Designing a minibinder against ribosomal protein bL9

The binder covers an extended surface of large ribosomal subunit protein bL9 from Bacteroidota: an acidic loop near the N-terminus, a lysine-rich helical stretch, and a hydrophobic patch beside it. All structures and binding outcomes described here are computed, and none has been measured.

Target sequence: MEIILIQDVDNLGGANEVVKVRNGYARNFLIPQKFAVEASPSNLKQLEERRKQIEKKEKKMLSAINEVIAKLKEGALKIGAKSGTSGKIFGSVTSLQLARAIREQKGYEIDRKKITLPEEVKELGAYKATIDFGNGHSTELEFEVVAE

Starting binder, with 65 residues and two helices: GSSEEERRIRLRRIRKLARRYKEEYDIYYNLYKIFKNNNPEEAKILEELLEDDVEEFFEELKRII

Folding the sequences together gives this model.
Amino acid sequence: MEIILIQDVDNLGGANEVVKVRNGYARNFLIPQKFAVEASPSNLKQLEERRKQIEKKEKKMLSAINEVIAKLKEGALKIGAKSGTSGKIFGSVTSLQLARAIREQKGYEIDRKKITLPEEVKELGAYKATIDFGNGHSTELEFEVVAE
Amino acid sequence: GSSEEERRIRLRRIRKLARRYKEEYDIYYNLYKIFKNNNPEEAKILEELLEDDVEEFFEELKRII
């Protein structure tokens, strides 16, 4: 018979998966122990409505992430650093400094652990960082290191 | 004995459950922090999702312990 898992079950599947099992296993173990419910037409319809509500919320979150990305990219993002005559800076620009600059100049609190600098930033100039929003949503953000 | 094995199995299930909910919670909370000052409607949705995740975690936890 077909069942809907309501929690992860090792070697069978994850929560909200529809799986086919022997009738006795479902009726005498999985369902009584509250690992699953019968995949009745009513339960399948309820599962589909829940999936649709989750998808709707995820699309709204994606739209909001894209709005944040657009606002992050508006205008210049600049980080001041003390530098010598060669253009090399004292120290390097870190993800913490970038997180602070984003908060101060753009108004968003982004965790420094979600910011990746693909190279060491030890000179004045233009650079790109990657910001991770989770679930495979990320963006490249341009910034400039300028002399203080 | 078998009660010690049952305890080990139960602890493994608890850790697996906690890891799943922690990953989802961290994503929602990170987005909430980004949205709270500039996107209040989306921040409210994330608050609801965070509350729902906590409730679901405890319901599943009760089935293990």

In the starting model, binder R13, K16 and R20 on helix 1 meet target Q7, D10 and D8, respectively. Binder L31, I34 and F35 cover the patch formed by target A64, I65, V68, Y108, I110 and F133. From helix 2, binder I45, L46 and L49 lie along target K57, K60 and M61. Each design is made from, and compared with, the best one so far, called the parent.

The first design carries S2L and I9M, and it outperforms the starting binder in silico. Neither binder position, one in the N-terminal loop and the other in helix 1, holds a lasting contact with the target before or after, so the contacts do not explain the gain. Both mutations are kept.

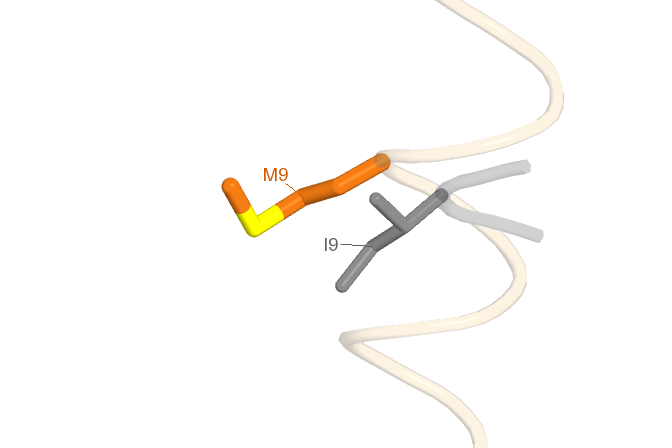
Binder I9M, with the old side chain gray and the new one orange; target residues, blue in close-ups, are too distant to be drawn here. Only one of the repeated predictions is pictured each time, with dashes for its possible hydrogen bonds; only those that persist from model to model count as bonds in the text.

With L49F and R63T on helix 2, the design underperforms the parent in silico. Binder L49 rests against target K57 and M61 in the parent, while binder R63 only grazes target I6 and Q7. The mutant cannot be placed reliably on the target, leaving the responsible mutation unclear. Neither is retained.

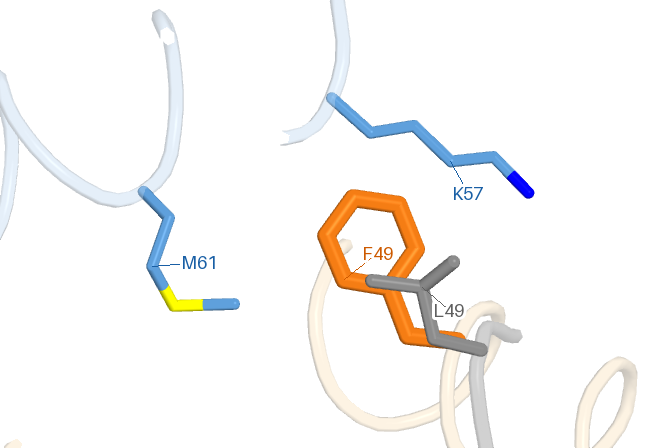
Binder L49F beside target K57 and M61.

E60Q alone underperforms by a wide margin in silico and is dropped. Binder E60, on helix 2, has no stable target partner, yet replacing its acid with an amide leaves the binding mode uncertain. No lost contact accounts for this.

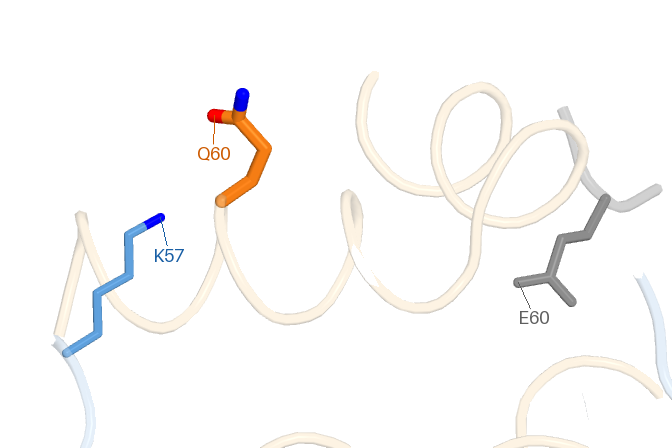
Binder E60Q near target K57, with the variant laid onto the parent's pose.

L49R underperforms in silico, so the parent stands. It replaces the binder leucine lying against target K57 and M61 with a long cationic side chain, and no dependable pose emerges. A positive charge near target K57 may be unwelcome in this parent's arrangement, though that is only an inference.

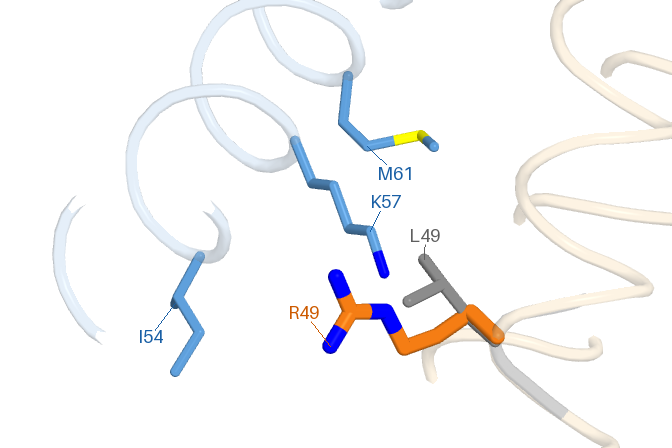
Binder L49R overlaid on the parent's pose, with target I54, K57 and M61.

Pairing R13N with I27A on helix 1 gives a design that outperforms the parent in silico. Binder R13 only brushes target Q7 and F35 in the parent, whereas N13 nestles against target Q7 and D8, hydrogen bonding to the former and to the backbone of the latter. Binder I27 skims target F133 and N135, while the smaller A27 sits on target G134.

The pose shifts, bringing binder L2, E6 and M9 against target Q33, F29 and V9, respectively. Binder L31 leaves target F133, binder N38 leaves target Y108, and binder N39 loses its hydrogen bond to target E67. Shorter side chains may let the helix settle differently, but their contributions cannot be separated. Both carry forward.

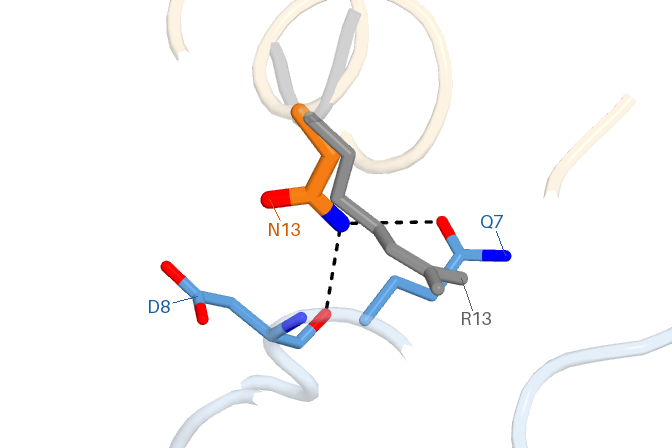
Binder R13N with target Q7 and D8, the old binder laid onto the new pose.

N13Q strongly underperforms in silico. Longer by one methylene, binder Q13 touches target Q7 and F35 and hydrogen bonds to the target Q33 backbone, giving up the bonds to target Q7 and D8. The binder's N-terminal contacts rearrange as well. Asparagine seems to have the reach this loop needs, which glutamine and arginine both exceed, and it stays.

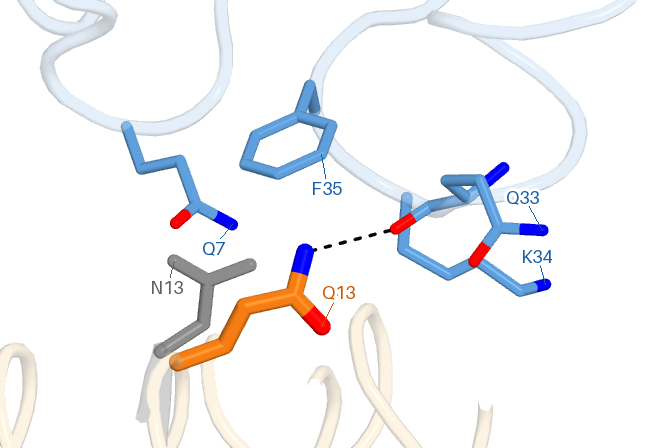
Binder N13Q among target Q7, Q33, K34 and F35, with the old binder superposed on the new pose.

The combination of L2F and L49R performs about level with the parent in silico and is not adopted. Binder F2 loses leucine's contacts with target Q33 and F35, and binder R49 keeps target K57 but leaves target K60. L49R underperformed earlier, so its cost may depend on the pose or be offset here by L2F.

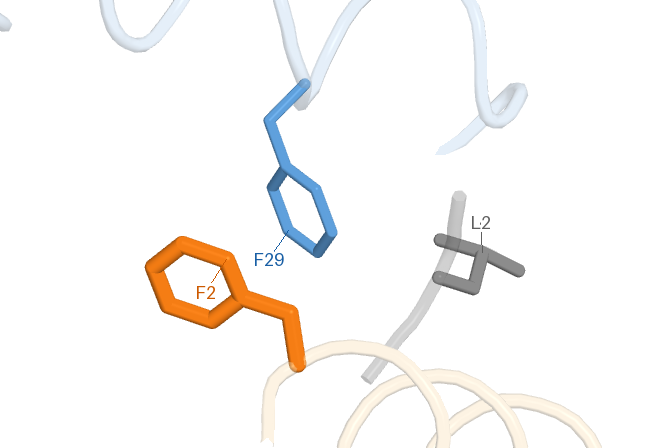
Binder L2F near target F29, with the old binder placed in the new pose.

In silico, L31F underperforms the parent. Binder L31, on helix 1, lies against target M61 and I65. The phenylalanine instead reaches target I65, V68, I69 and F133 in a different pose. The ring probably needs more room than the existing arrangement allows, so broader hydrophobic contact brings no predicted benefit. Leucine remains.

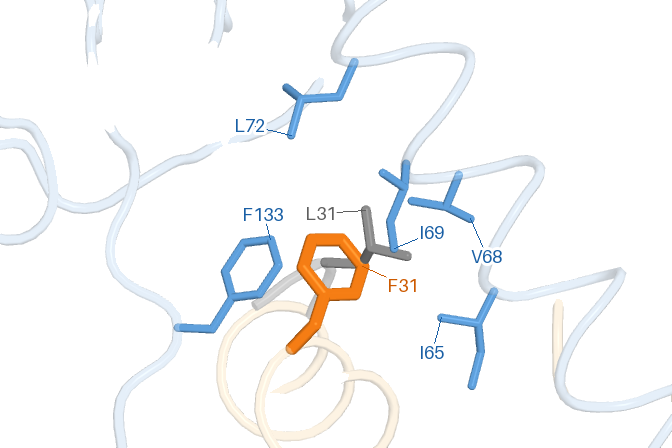
Binder L31F with target I65, V68, I69, L72 and F133, the old binder overlaid on the new pose.

R10K, on helix 1, outperforms in silico and becomes the parent. Binder K10 preserves arginine's hydrogen bond to the target Q33 backbone and adds packing against target Q7 and F35. The slimmer side chain may fit this spot better, apparently enough to outweigh the contacts that binder E24, Y28 and D53 lose with target K57.

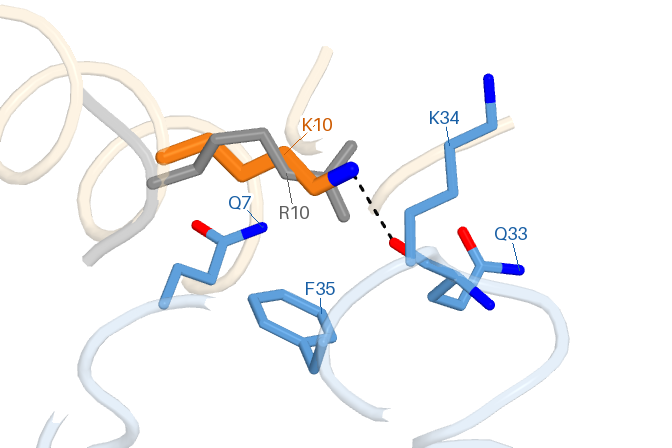
Binder R10K alongside target Q7, Q33, K34 and F35.

A design with I34S and E42D underperforms in silico and is set aside. Binder S34 still touches target Y108 and gains a hydrogen bond to the target E109 backbone, but lacks isoleucine's contacts with target V68 and I110. Binder D42 stops packing against target E67 while keeping a negative charge near it. Lost hydrophobic cover is a plausible cause, though either mutation could contribute.

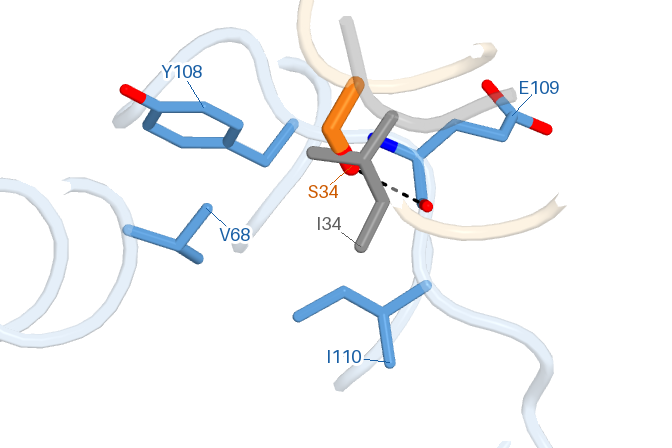
Binder I34S facing target V68, Y108, E109 and I110.

With A27S, the design underperforms heavily in silico. Binder A27 fits against target M61 and G134, whereas serine hydrogen bonds to the target F133 backbone. A hydroxyl may cost more to strip of water than that bond returns, and new contacts elsewhere with target K57 and F133 do not rescue it. Alanine is kept.

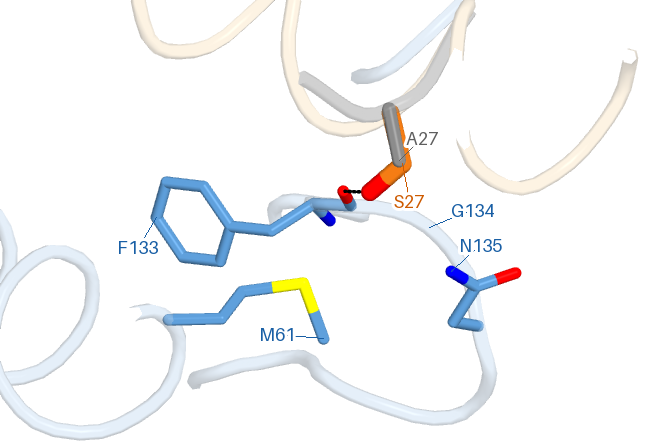
Binder A27S next to target M61, F133, G134 and N135.

E56D outperforms the parent in silico and is carried forward. Both acids at this helix 2 position form a salt bridge with target K57, and elsewhere binder F35 slips off target E67. The shorter side chain may hold the charge in a better place, but the contacts offer no clear explanation.

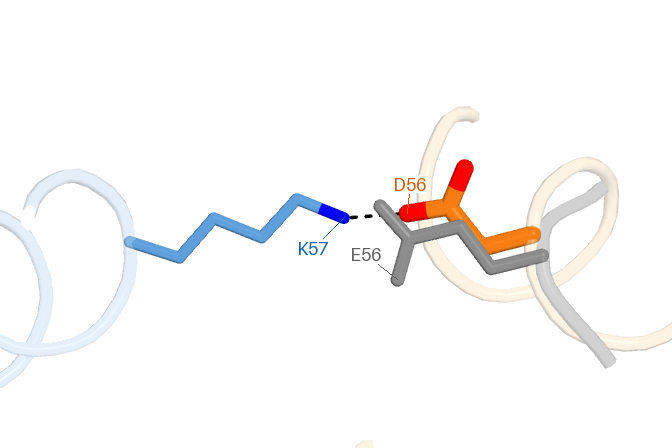
Binder E56D and target K57.

Together, L2T and N30E underperform by a large margin in silico, and both are discarded. Binder T2 gives up leucine's packing with target Q33 and F35. Binder N30 has only a glancing contact with target K114, while E30 puts an acid near target D111. Since the L2F design lost the same packing without an overall penalty, repulsion is a reasonable suspect, although it is not tested alone.

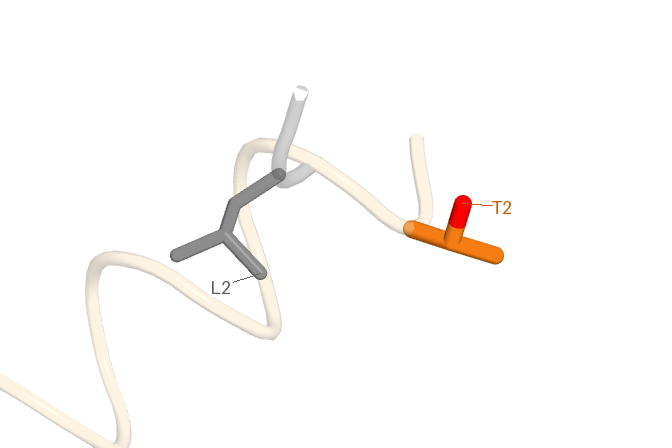
Binder L2T, with the old binder laid onto the new pose and no target residue near enough to draw.

L31R greatly underperforms in silico, leaving the parent unchanged. Where binder L31 packs against target M61 and I65, arginine yields no trustworthy placement of the binder. The likely difficulty is burying a bulky, charged group against that nonpolar surface.

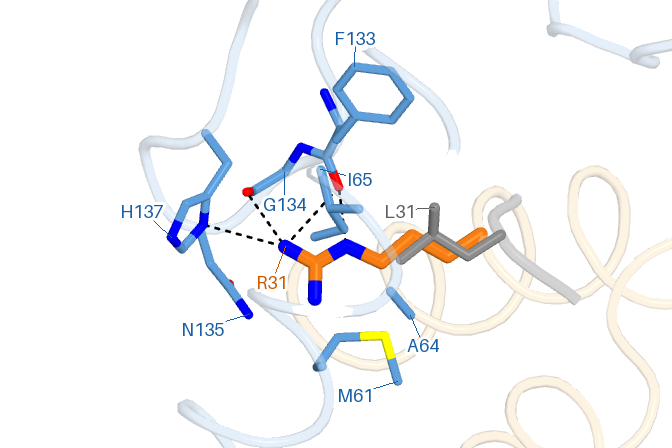
Binder L31R amid target M61, A64, I65, F133, G134, N135 and H137.

The helix 1 pair M9K and R12N underperforms in silico and is not kept. The salt bridge to target D10 passes from binder R12 to binder K9, while methionine's packing against target V9, D10 and F35 disappears. Binder N12 finds no steady partner. In effect, the design appears to give up packing merely to relocate a charge pair.

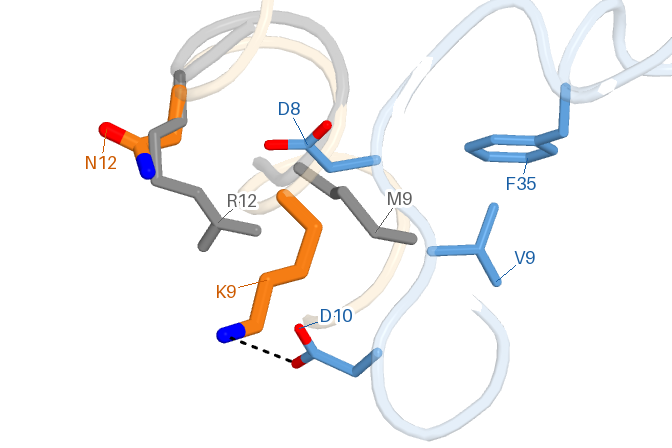
Binder M9K and R12N with target D8, V9, D10 and F35.

I65Q roughly matches the parent in silico. The binder's last residue goes from grazing target K34 to hydrogen bonding with it through the binder backbone. Such a bond needs no particular side chain and may be worth little at a chain end. The parent keeps isoleucine.

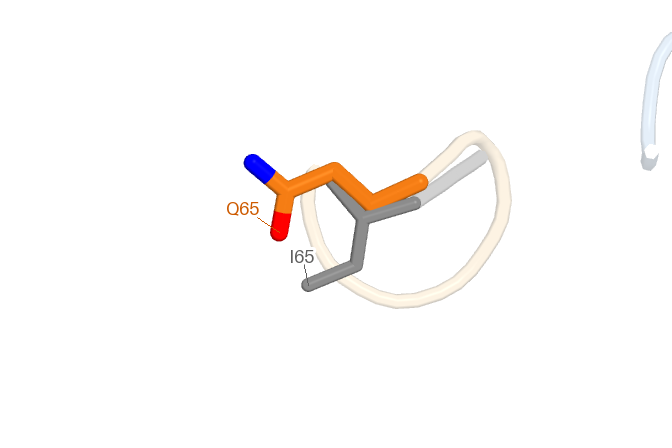
Binder I65Q, with no target residue within drawing range.

E24M with I64V leaves performance essentially unchanged in silico. Binder M24 makes fuller contact with target N135 than the glutamate does. Binder V64 retains the packing and backbone hydrogen bond with target Q7 and also touches target I6. These additions bring no evident predicted advantage, and neither mutation goes forward.

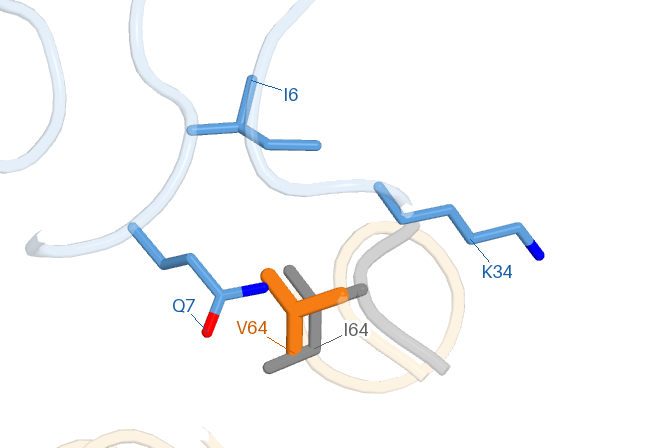
Binder I64V near target I6, Q7 and K34.

Combining A27L and I65F produces a design that underperforms in silico. Binder L27 trades alanine's contact with target G134 for target F133, N135 and H137, while binder L31 and F35 come away from target M61 and A64, respectively. Binder F65 makes the backbone bond to target K34 seen with the neutral I65Q, which suggests, without isolating it, that bulk at binder position 27 is the problem. The parent stays.

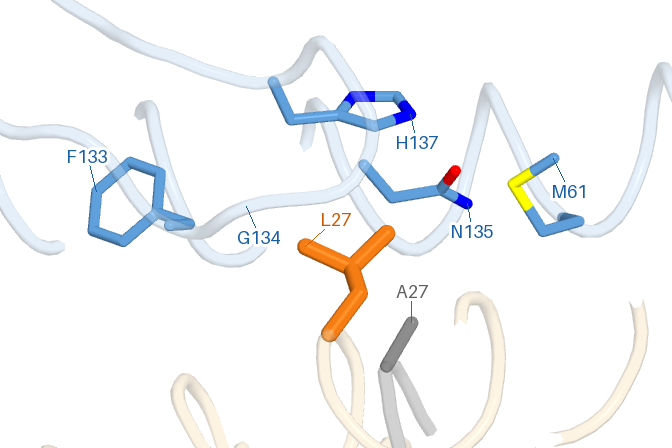
Binder A27L beside target M61, F133, G134, N135 and H137.

E42Q and E60Q, both on helix 2, together outperform the parent in silico and are kept. Binder E42 presses an acid against target E67; Q42 hydrogen bonds to it instead and rests on target A64. Binder Q60 packs against target R50, where the glutamate had no steady contact. Binder Y21 gains a hydrogen bond to target R50, and binder D52 a salt bridge to target K57. Relief of repulsion plausibly helps, but E42Q is not tested alone. E60Q by itself fared far worse in an earlier parent, so its effect may depend on context.

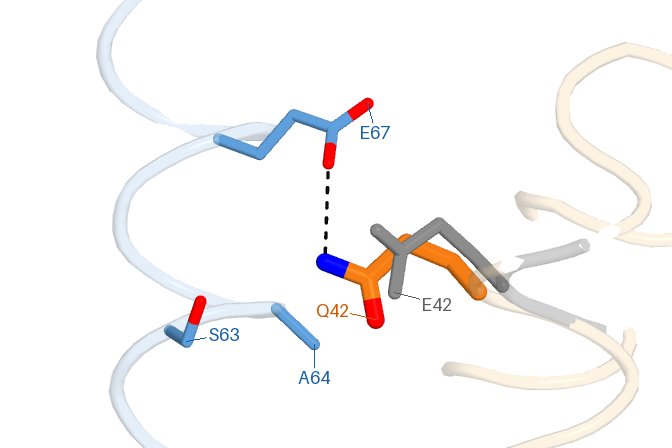
Binder E42Q with target S63, A64 and E67.

This last design is the best overall and far outperforms the start in silico, with a confidently predicted interface. It carries S2L, I9M, R10K, R13N, I27A, E42Q, E56D and E60Q.

Final sequence: GLSEEERRMKLRNIRKLARRYKEEYDAYYNLYKIFKNNNPEQAKILEELLEDDVEDFFEQLKRII

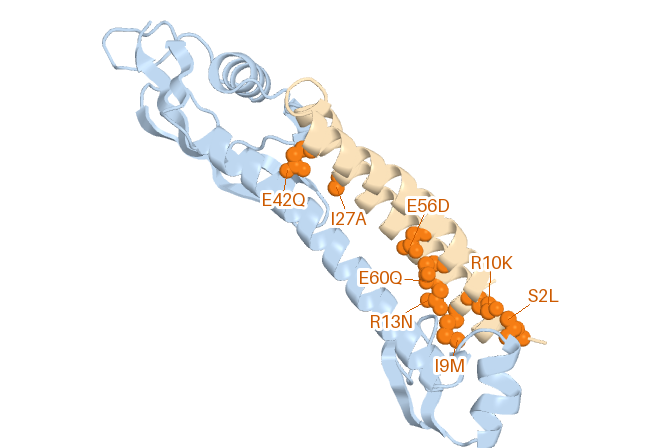
The whole final complex, with the target pale blue, the binder pale orange and side chains that differ from the start as orange spheres.

The predictions favor a binder that covers the target's hydrophobic patch with closely sized nonpolar side chains. That means leucine at binder position 31 against target M61 and I65, isoleucine at binder position 34 against target V68, Y108 and I110, and a small alanine at binder position 27 over target G134. Binder F35, never varied, extends this cover across target A64 and V68.

Toward the target's N-terminus, they favor a short amide, binder N13, for hydrogen bonds to target Q7 and D8. Binder M9 and K10 pack against target F35, and binder R12 and K16 pair with target D10 and D8. On helix 2, the favored design has neutral Q42 beside target E67, leucine at binder position 49 along target K57 and K60, and acids at binder positions 52 and 56 facing target K57.

The predictions argue against extra bulk or charge at binder position 31, a hydroxyl or large side chain at 27, and a longer side chain at 13. Less certainly, because the mutations came in pairs, they disfavor serine at binder position 34 and acids near target E67 or D111. An added hydrogen bond or a wider contact is no assurance of better predicted binding when it displaces packing that already fits.